# Editing a minibinder against calmodulin

Methionine is the signature residue of this site on calmodulin, the eukaryotic calcium sensor. Its flexible side chain recurs across hydrophobic surfaces bordered by glutamates.

Target sequence: MADSLTEEQIAEFKEAFSLFDRDGDGTITTKELGTVMRSLGQNPTEAELLDMIHEVDADGNGTIDFPEFLTMMARKMKDTDSAEEIKEAFKVFDKDGNGFISAAELRHIMTNLGEKLTDEEVDEMIREADVDGDGQINYDEFVDMMMAK

The starting minibinder has 92 residues and four helices: SAEQTKAELLNIFFFARYYSRKVRTQEDIEDVFRRLKRMRDNAEADIARRALQQVVDDLERLKRSGEFTVENVKRALRRPARVVEIIFIVAR

Computed backbone of the complex, before any changes:
Amino acid sequence: MADSLTEEQIAEFKEAFSLFDRDGDGTITTKELGTVMRSLGQNPTEAELLDMIHEVDADGNGTIDFPEFLTMMARKMKDTDSAEEIKEAFKVFDKDGNGFISAAELRHIMTNLGEKLTDEEVDEMIREADVDGDGQINYDEFVDMMMAK
Amino acid sequence: SAEQTKAELLNIFFFARYYSRKVRTQEDIEDVFRRLKRMRDNAEADIARRALQQVVDDLERLKRSGEFTVENVKRALRRPARVVEIIFIVAR
């Protein structure tokens, strides 16, 4: 898997790596990894963080460099579909746990950052996603639609 | 909050996916660039702000090198969407 990565995919992983490597020193510590995971609602123990990097931390020093990060990602991606991870992130907004979100909730997500998709652009996305016209959006189908294109 | 962080990352993902398909003119890519800078400035979550800064830096590089074209901006927009996917995979 790691042997088949394109230069573009490697660049993508490098940009993600740099988001975790806050000091820019070329390594990610368990502390930096934990900080990001906690910001996303996870609560890993130090032991869990160490287990996560264990197979790739050749020095055993609790840090990973970029080649080790690529190896870790190749393994994670064997077992993971990125569409499923996006869908999983959406579940926080599905208060009923029924696989749907309202058009209003989708608009809220899409407009969260101020200078956002326009109301017209969001309306277009909602019209494509709400095939039944009932104001409820099957977010599994919506994510699949957005990722296919 | 974790909910806010996820919302901001999802917003980046869908913005980038939407505009990678929809930009067609020089005016469009100038507008996308302005919007990305404002999204960065408004982001509350550190990882979301830093992800937006990465794409802003990429677009500025394209402008300085004379390569700020529709084709190149569309290609550059694929990257932040993929970066958000990777963040969710890592933090799973």

All structures and binding changes here are computed predictions, not observations. Each candidate is made from the incumbent, the best design so far, and its edits carry forward only if it takes over. Edited positions always belong to the binder.

## K6→I and F14→L

In helix 1, K6 rests on target L40, while F14 sits among target F90, M110, M125, F142 and M146. This candidate is predicted to bind more tightly than the start and becomes the incumbent.

I6 adds target A89, V92 and F93, whereas L14 keeps only some of the ring's partners. Trading a charge for hydrophobic packing at position 6 plausibly helps, but neither edit is tested alone.

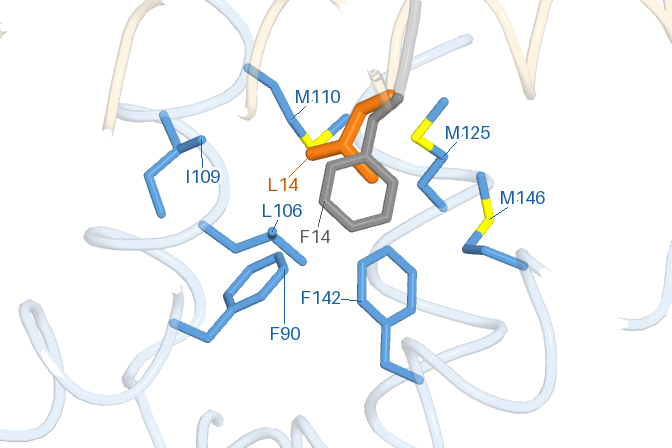
F14→L near target F90, M110 and F142, with the old side chain gray, the new orange and target residues blue. These views use one predicted model apiece and draw its polar contacts as dashes; the text goes by what most predictions agree on, which may be fewer bonds.

## Q4→R and N42→G

Q4 in helix 1 hydrogen-bonds to target N112, and N42 in helix 2 grazes target G114 and E115. The edits leave an equally good predicted binder, so the incumbent stays.

R4 loses the bond and only brushes target L113, while G42 remains peripheral. Neither original side chain seems essential.

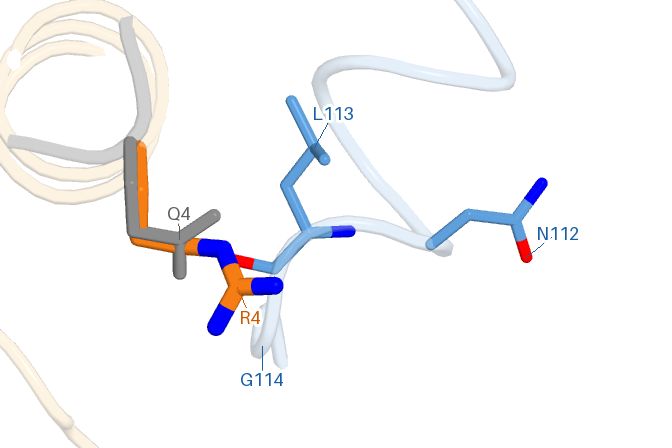
Q4→R beside target N112, L113 and G114.

## I6→M, E8→Y, I47→E and E85→Q

I6 occupies its hydrophobic patch, and binder E8 touches target L113. I47 in helix 3 meets target L19 and V36, while binder E85 in helix 4 hydrogen-bonds to target S82. Together, the edits are predicted to be severely detrimental to binding.

M6 loses target V92 and F93, and E47 exchanges its packing for a hydrogen bond to target S39. Y8 and Q85 stay in contact. Lost hydrophobic packing is a likely cost, though no single edit can be blamed.

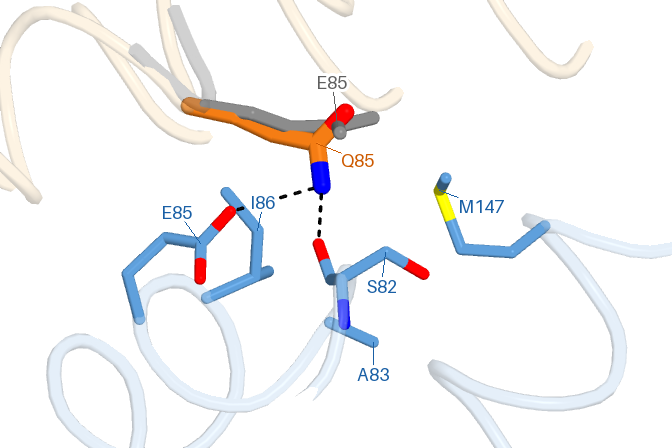
E85→Q beside target S82, E85, I86 and M147.

## R17→K and N42→G

R17 in helix 1 hydrogen-bonds to the backbone of target M146 and M147, and N42 skims target G114 and E115. The predicted effect on binding is neutral.

K17 still lies against both methionines and bonds to M146, so lysine seems an adequate substitute. G42 makes only glancing contact.

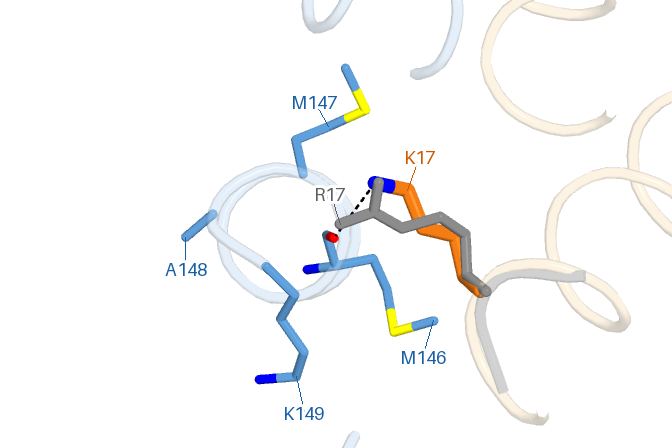
R17→K beside target M146 and M147.

## A7→D and R82→Q

A7 in helix 1 lies against target F93 and N112, and R82 in helix 4 forms a salt bridge with target E12. Predicted binding is greatly impaired.

D7 puts a carboxylate against an aromatic ring, and Q82 touches the glutamate without balancing its charge. Either could account for the loss.

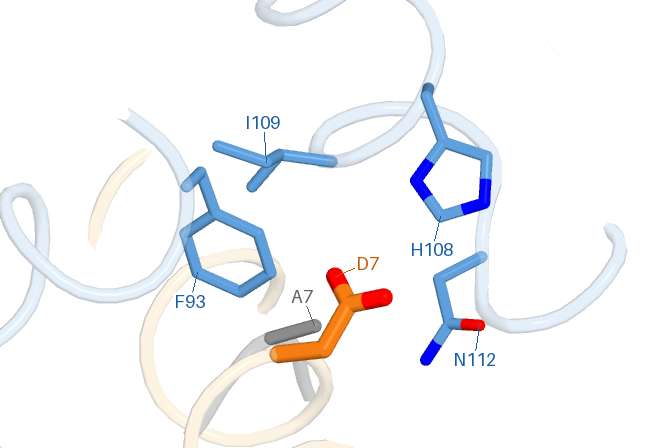
A7→D beside target F93 and N112.

## F13→W and V23→A

Binder F13 in helix 1 contacts target I86 and M147, while loop residue V23 has no lasting target partner. Modelled recognition of the target is intact, but no better.

W13 also reaches target V143 and M146, but binder R17 loses its bonds to the target backbone. Gain and loss may cancel. A23 stays out of the interface.

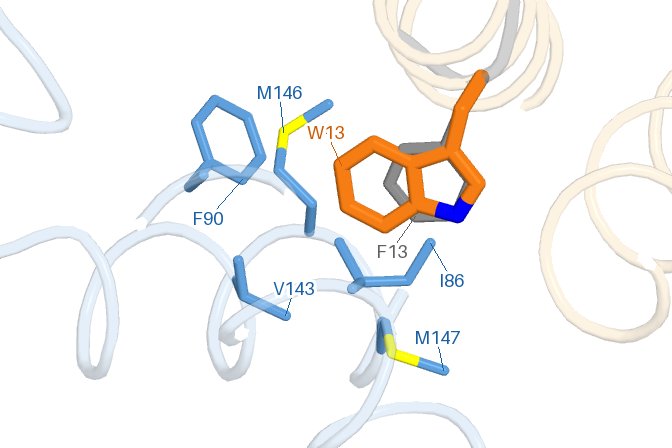
F13→W among target I86, V143, M146 and M147.

## F15→L and I89→L

F15 in helix 1 touches target L117. I89 in helix 4 nestles among target M73, K76, M77, T80, S82 and E85. This candidate is expected to bind about as tightly as the incumbent.

L15 keeps its partner, and L89 retains target M73, K76 and E85. Leucine apparently supplies enough hydrophobic surface at both positions.

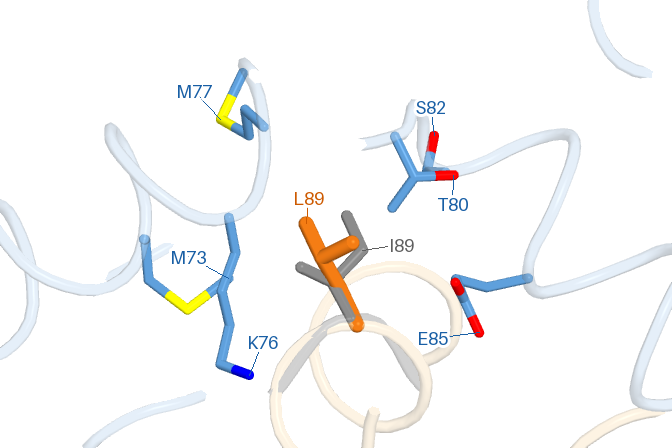
I89→L among target M73, K76, M77 and E85.

## N11→F and F13→W

N11 in helix 1 hydrogen-bonds to the backbone of target I109 and M110, and F13 leans on target I86 and M147. The edits leave predicted affinity about the same.

F11 gives up those bonds but lies along target M110, N112, L113 and E115, while W13 broadens its contact. Added packing may offset the lost polar interactions.

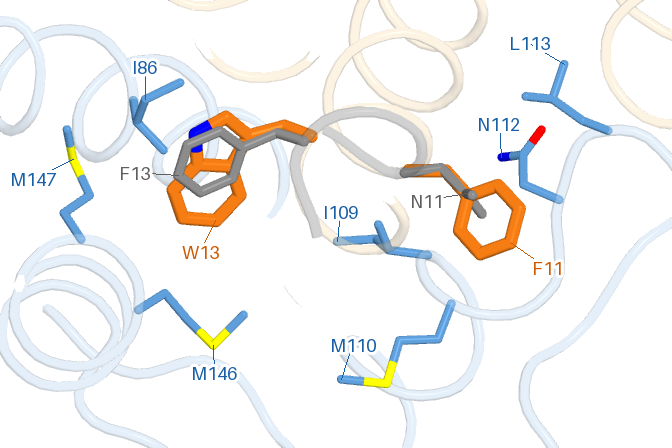
N11→F and F13→W near target I86, M110, L113 and M147.

## A2→Q, A7→S, R38→K and R79→S

In helix 1, A2 touches target L40 and A7 touches target F93 and N112. R38 in helix 2 and R79 in helix 4 pair with target E115 and E15, respectively. The combination is predicted to be detrimental to binding.

Q2 adds target G41, S7 hydrogen-bonds to target N112, and K38 preserves its salt bridge. S79 replaces its bridge with a hydrogen bond. That lost charge pair, or a hydroxyl beside target F93, may be responsible.

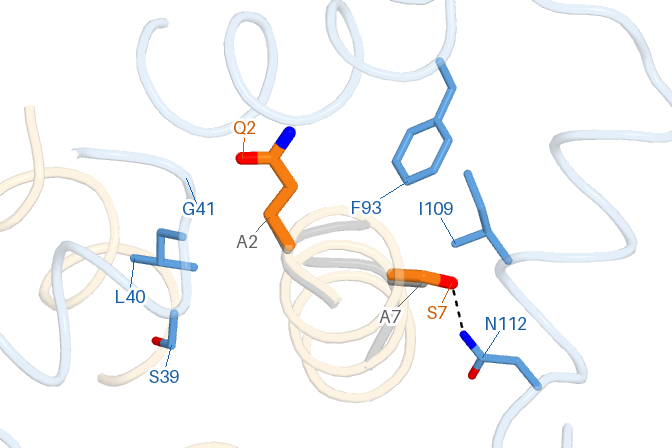
A7→S and A2→Q near target L40, G41, F93 and N112.

## R17→F and I89→V

R17 bonds to the backbone of target M146 and M147, and I89 fills the space by target M73 and M77. The computed effect on binding is negative.

F17 keeps the packing, but its ring cannot donate hydrogen bonds. V89 keeps the same neighbours with less bulk. Looser filling could matter, since position 17 loses those bonds without a net penalty in the F13→W, V23→A candidate.

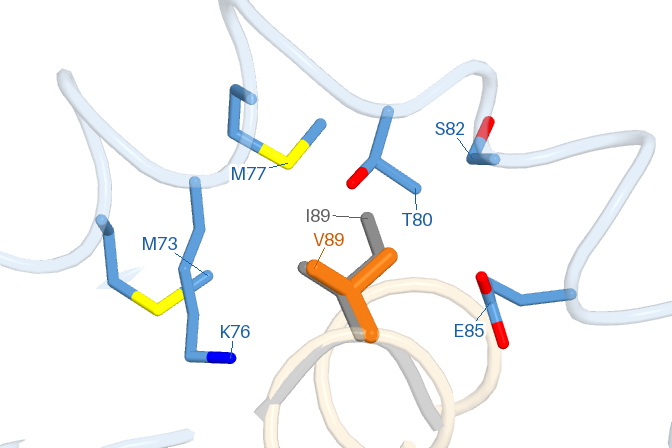
I89→V among target M73, K76, M77 and T80.

## F88→S and I89→L

In helix 4, F88 covers target I86 and A89, while I89 faces target M73 and M77. In binding terms, the candidate is predicted to be badly impaired.

S88 merely grazes target E85, while L89 keeps most of its neighbours. Because I89→L is tolerated alongside F15→L, losing the ring at position 88 is the likelier cause.

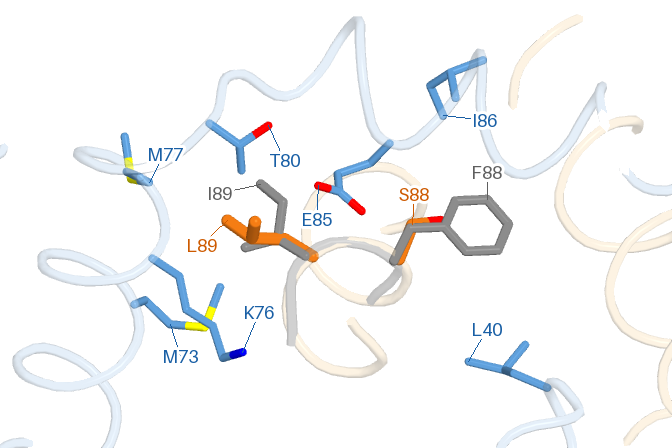
I89→L and F88→S near target M73, M77, E85 and I86.

## F13→Y and R21→N

F13 meets target I86 and M147, and R21 in helix 1 lies against the similarly charged target K149. Predicted recognition is essentially unchanged.

Y13 keeps only target I86, and N21 hydrogen-bonds to the backbone of target K149. Relief from repulsion may balance the reduced packing.

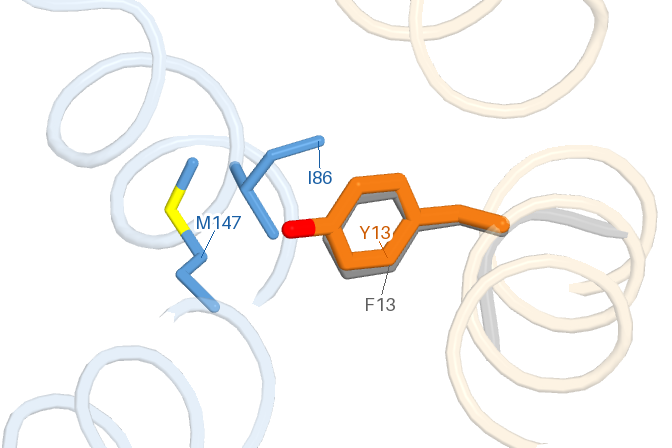
F13→Y beside target I86 and M147.

## F13→R and I89→F

Both original residues touch target methionines, F13 at M147 and I89 at M73 and M77. This candidate is predicted to bind far less tightly than the incumbent.

R13 scarcely reaches its hydrophobic neighbours, and F89 loses target T80 and S82. A charge probably suits position 13 poorly, though the ring at 89 may also fit badly.

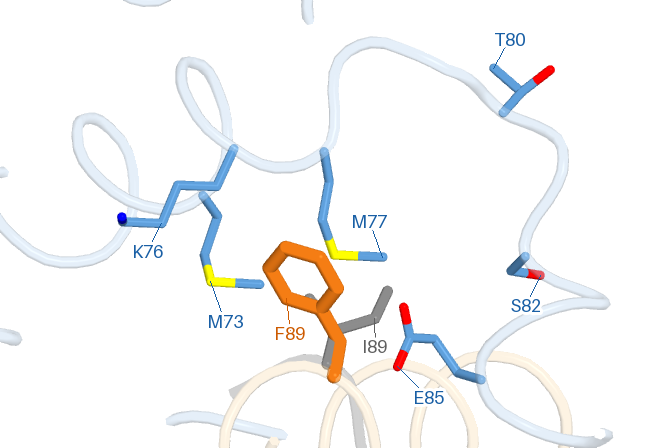
I89→F among target M73, M77, T80 and S82.

## A2→L, E8→V, F13→Y and R21→Y

Along helix 1, A2 touches target L40, E8 target L113, F13 target I86 and M147, and R21 target K149. The edits leave a much weaker predicted binder.

L2 adds target G41, V8 and Y21 keep their partners, and Y13 loses target M147, as it does when tolerated with R21→N. These modest shifts do not explain so large a drop.

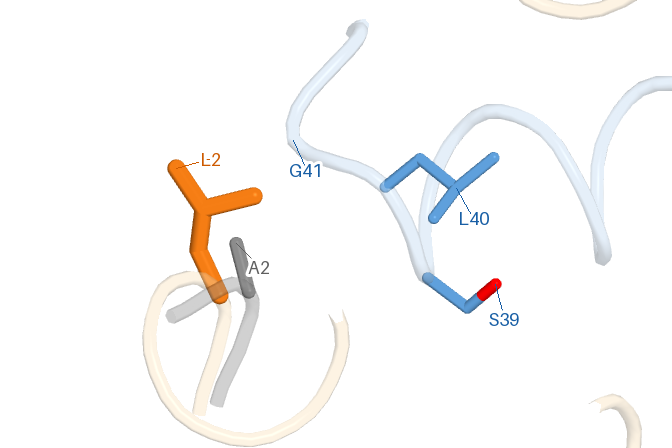
A2→L beside target S39, L40 and G41.

## A2→F and E8→D

A2 and E8 rest on target L40 and L113, respectively. Applied to the incumbent, the edits are predicted to be neutral for binding.

F2 extends to target G41, while the shorter D8 nearly lets go of its leucine partner. Position 2 appears to have room for bulk, without clear benefit.

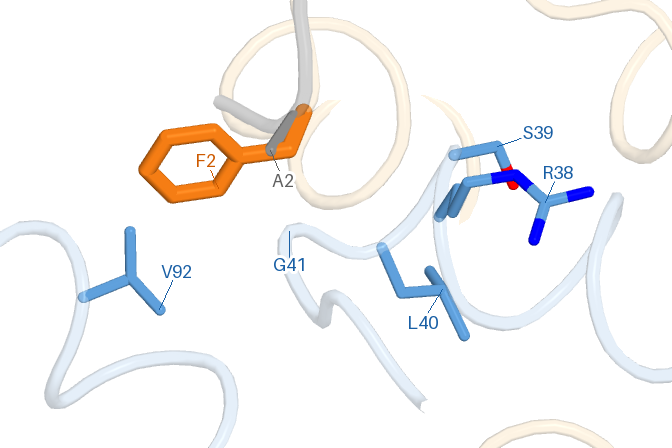
A2→F near target L40, G41 and V92.

## Q4→R, F13→W, R17→K and Y19→D

In helix 1, Q4 bonds to target N112, F13 contacts target I86 and M147, and R17 holds the backbone of target M146 and M147. Y19 touches target L117 and hydrogen-bonds to target E121. The predicted effect on binding is positive, and this candidate becomes the incumbent.

W13 adds target V143 and M146, and K17 retains only packing against the latter. R4 and D19 largely disengage, while binder A7 and N11 gain hydrogen bonds to target N112. Helix 1 may be seated more favorably. Only Y19→D is absent from the earlier neutral candidates, but the benefit could belong to the combination.

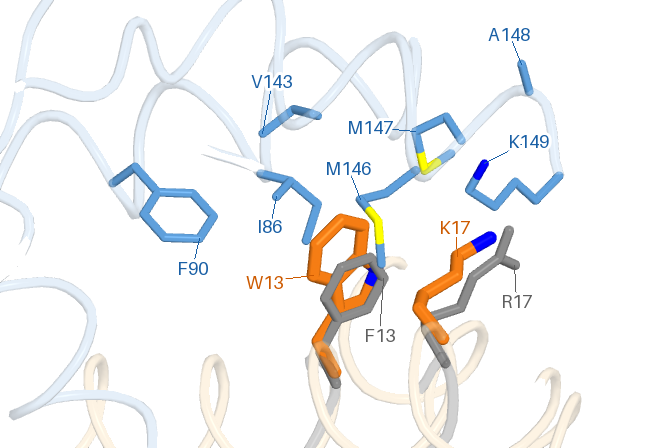
F13→W and R17→K among target I86, V143, M146 and M147.

## The resulting design

The best design overall carries Q4→R, K6→I, F13→W, F14→L, R17→K and Y19→D: SAERTIAELLNIWLFAKYDSRKVRTQEDIEDVFRRLKRMRDNAEADIARRALQQVVDDLERLKRSGEFTVENVKRALRRPARVVEIIFIVAR

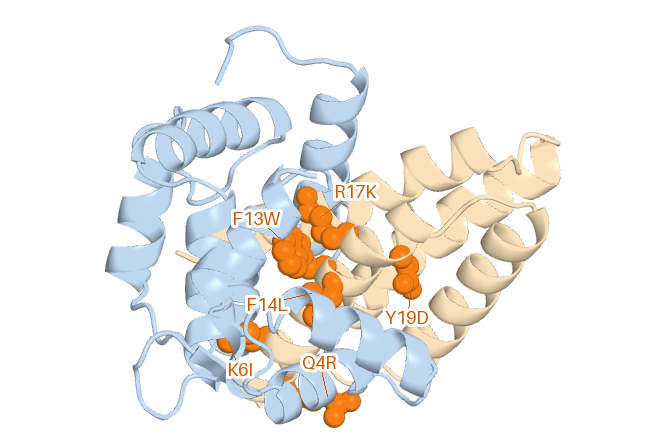
The final complex, with the target pale blue, the binder pale orange and side chains that differ from the start as orange spheres.

## What calmodulin wants from a binder

The predictions favor a broad hydrophobic face. On helix 1, that means I6, a small A7 and L10 around target F93, an aromatic residue at 13, and leucine at 14 near target F142. Helix 3 contributes I47 against target L19 and V36. Helix 4 supplies the F88 ring, isoleucine or leucine at 89, and V90 near target M73.

At the rim, the predictions favor keeping binder R79 and R82 opposite target E15 and E12, while positions 4 and 42 appear more forgiving. Every candidate combines edits, so single-position rules remain inferences. The pattern argues against charges at 7, 13 and 47, a small polar residue at 88, and giving up the helix 4 salt bridges.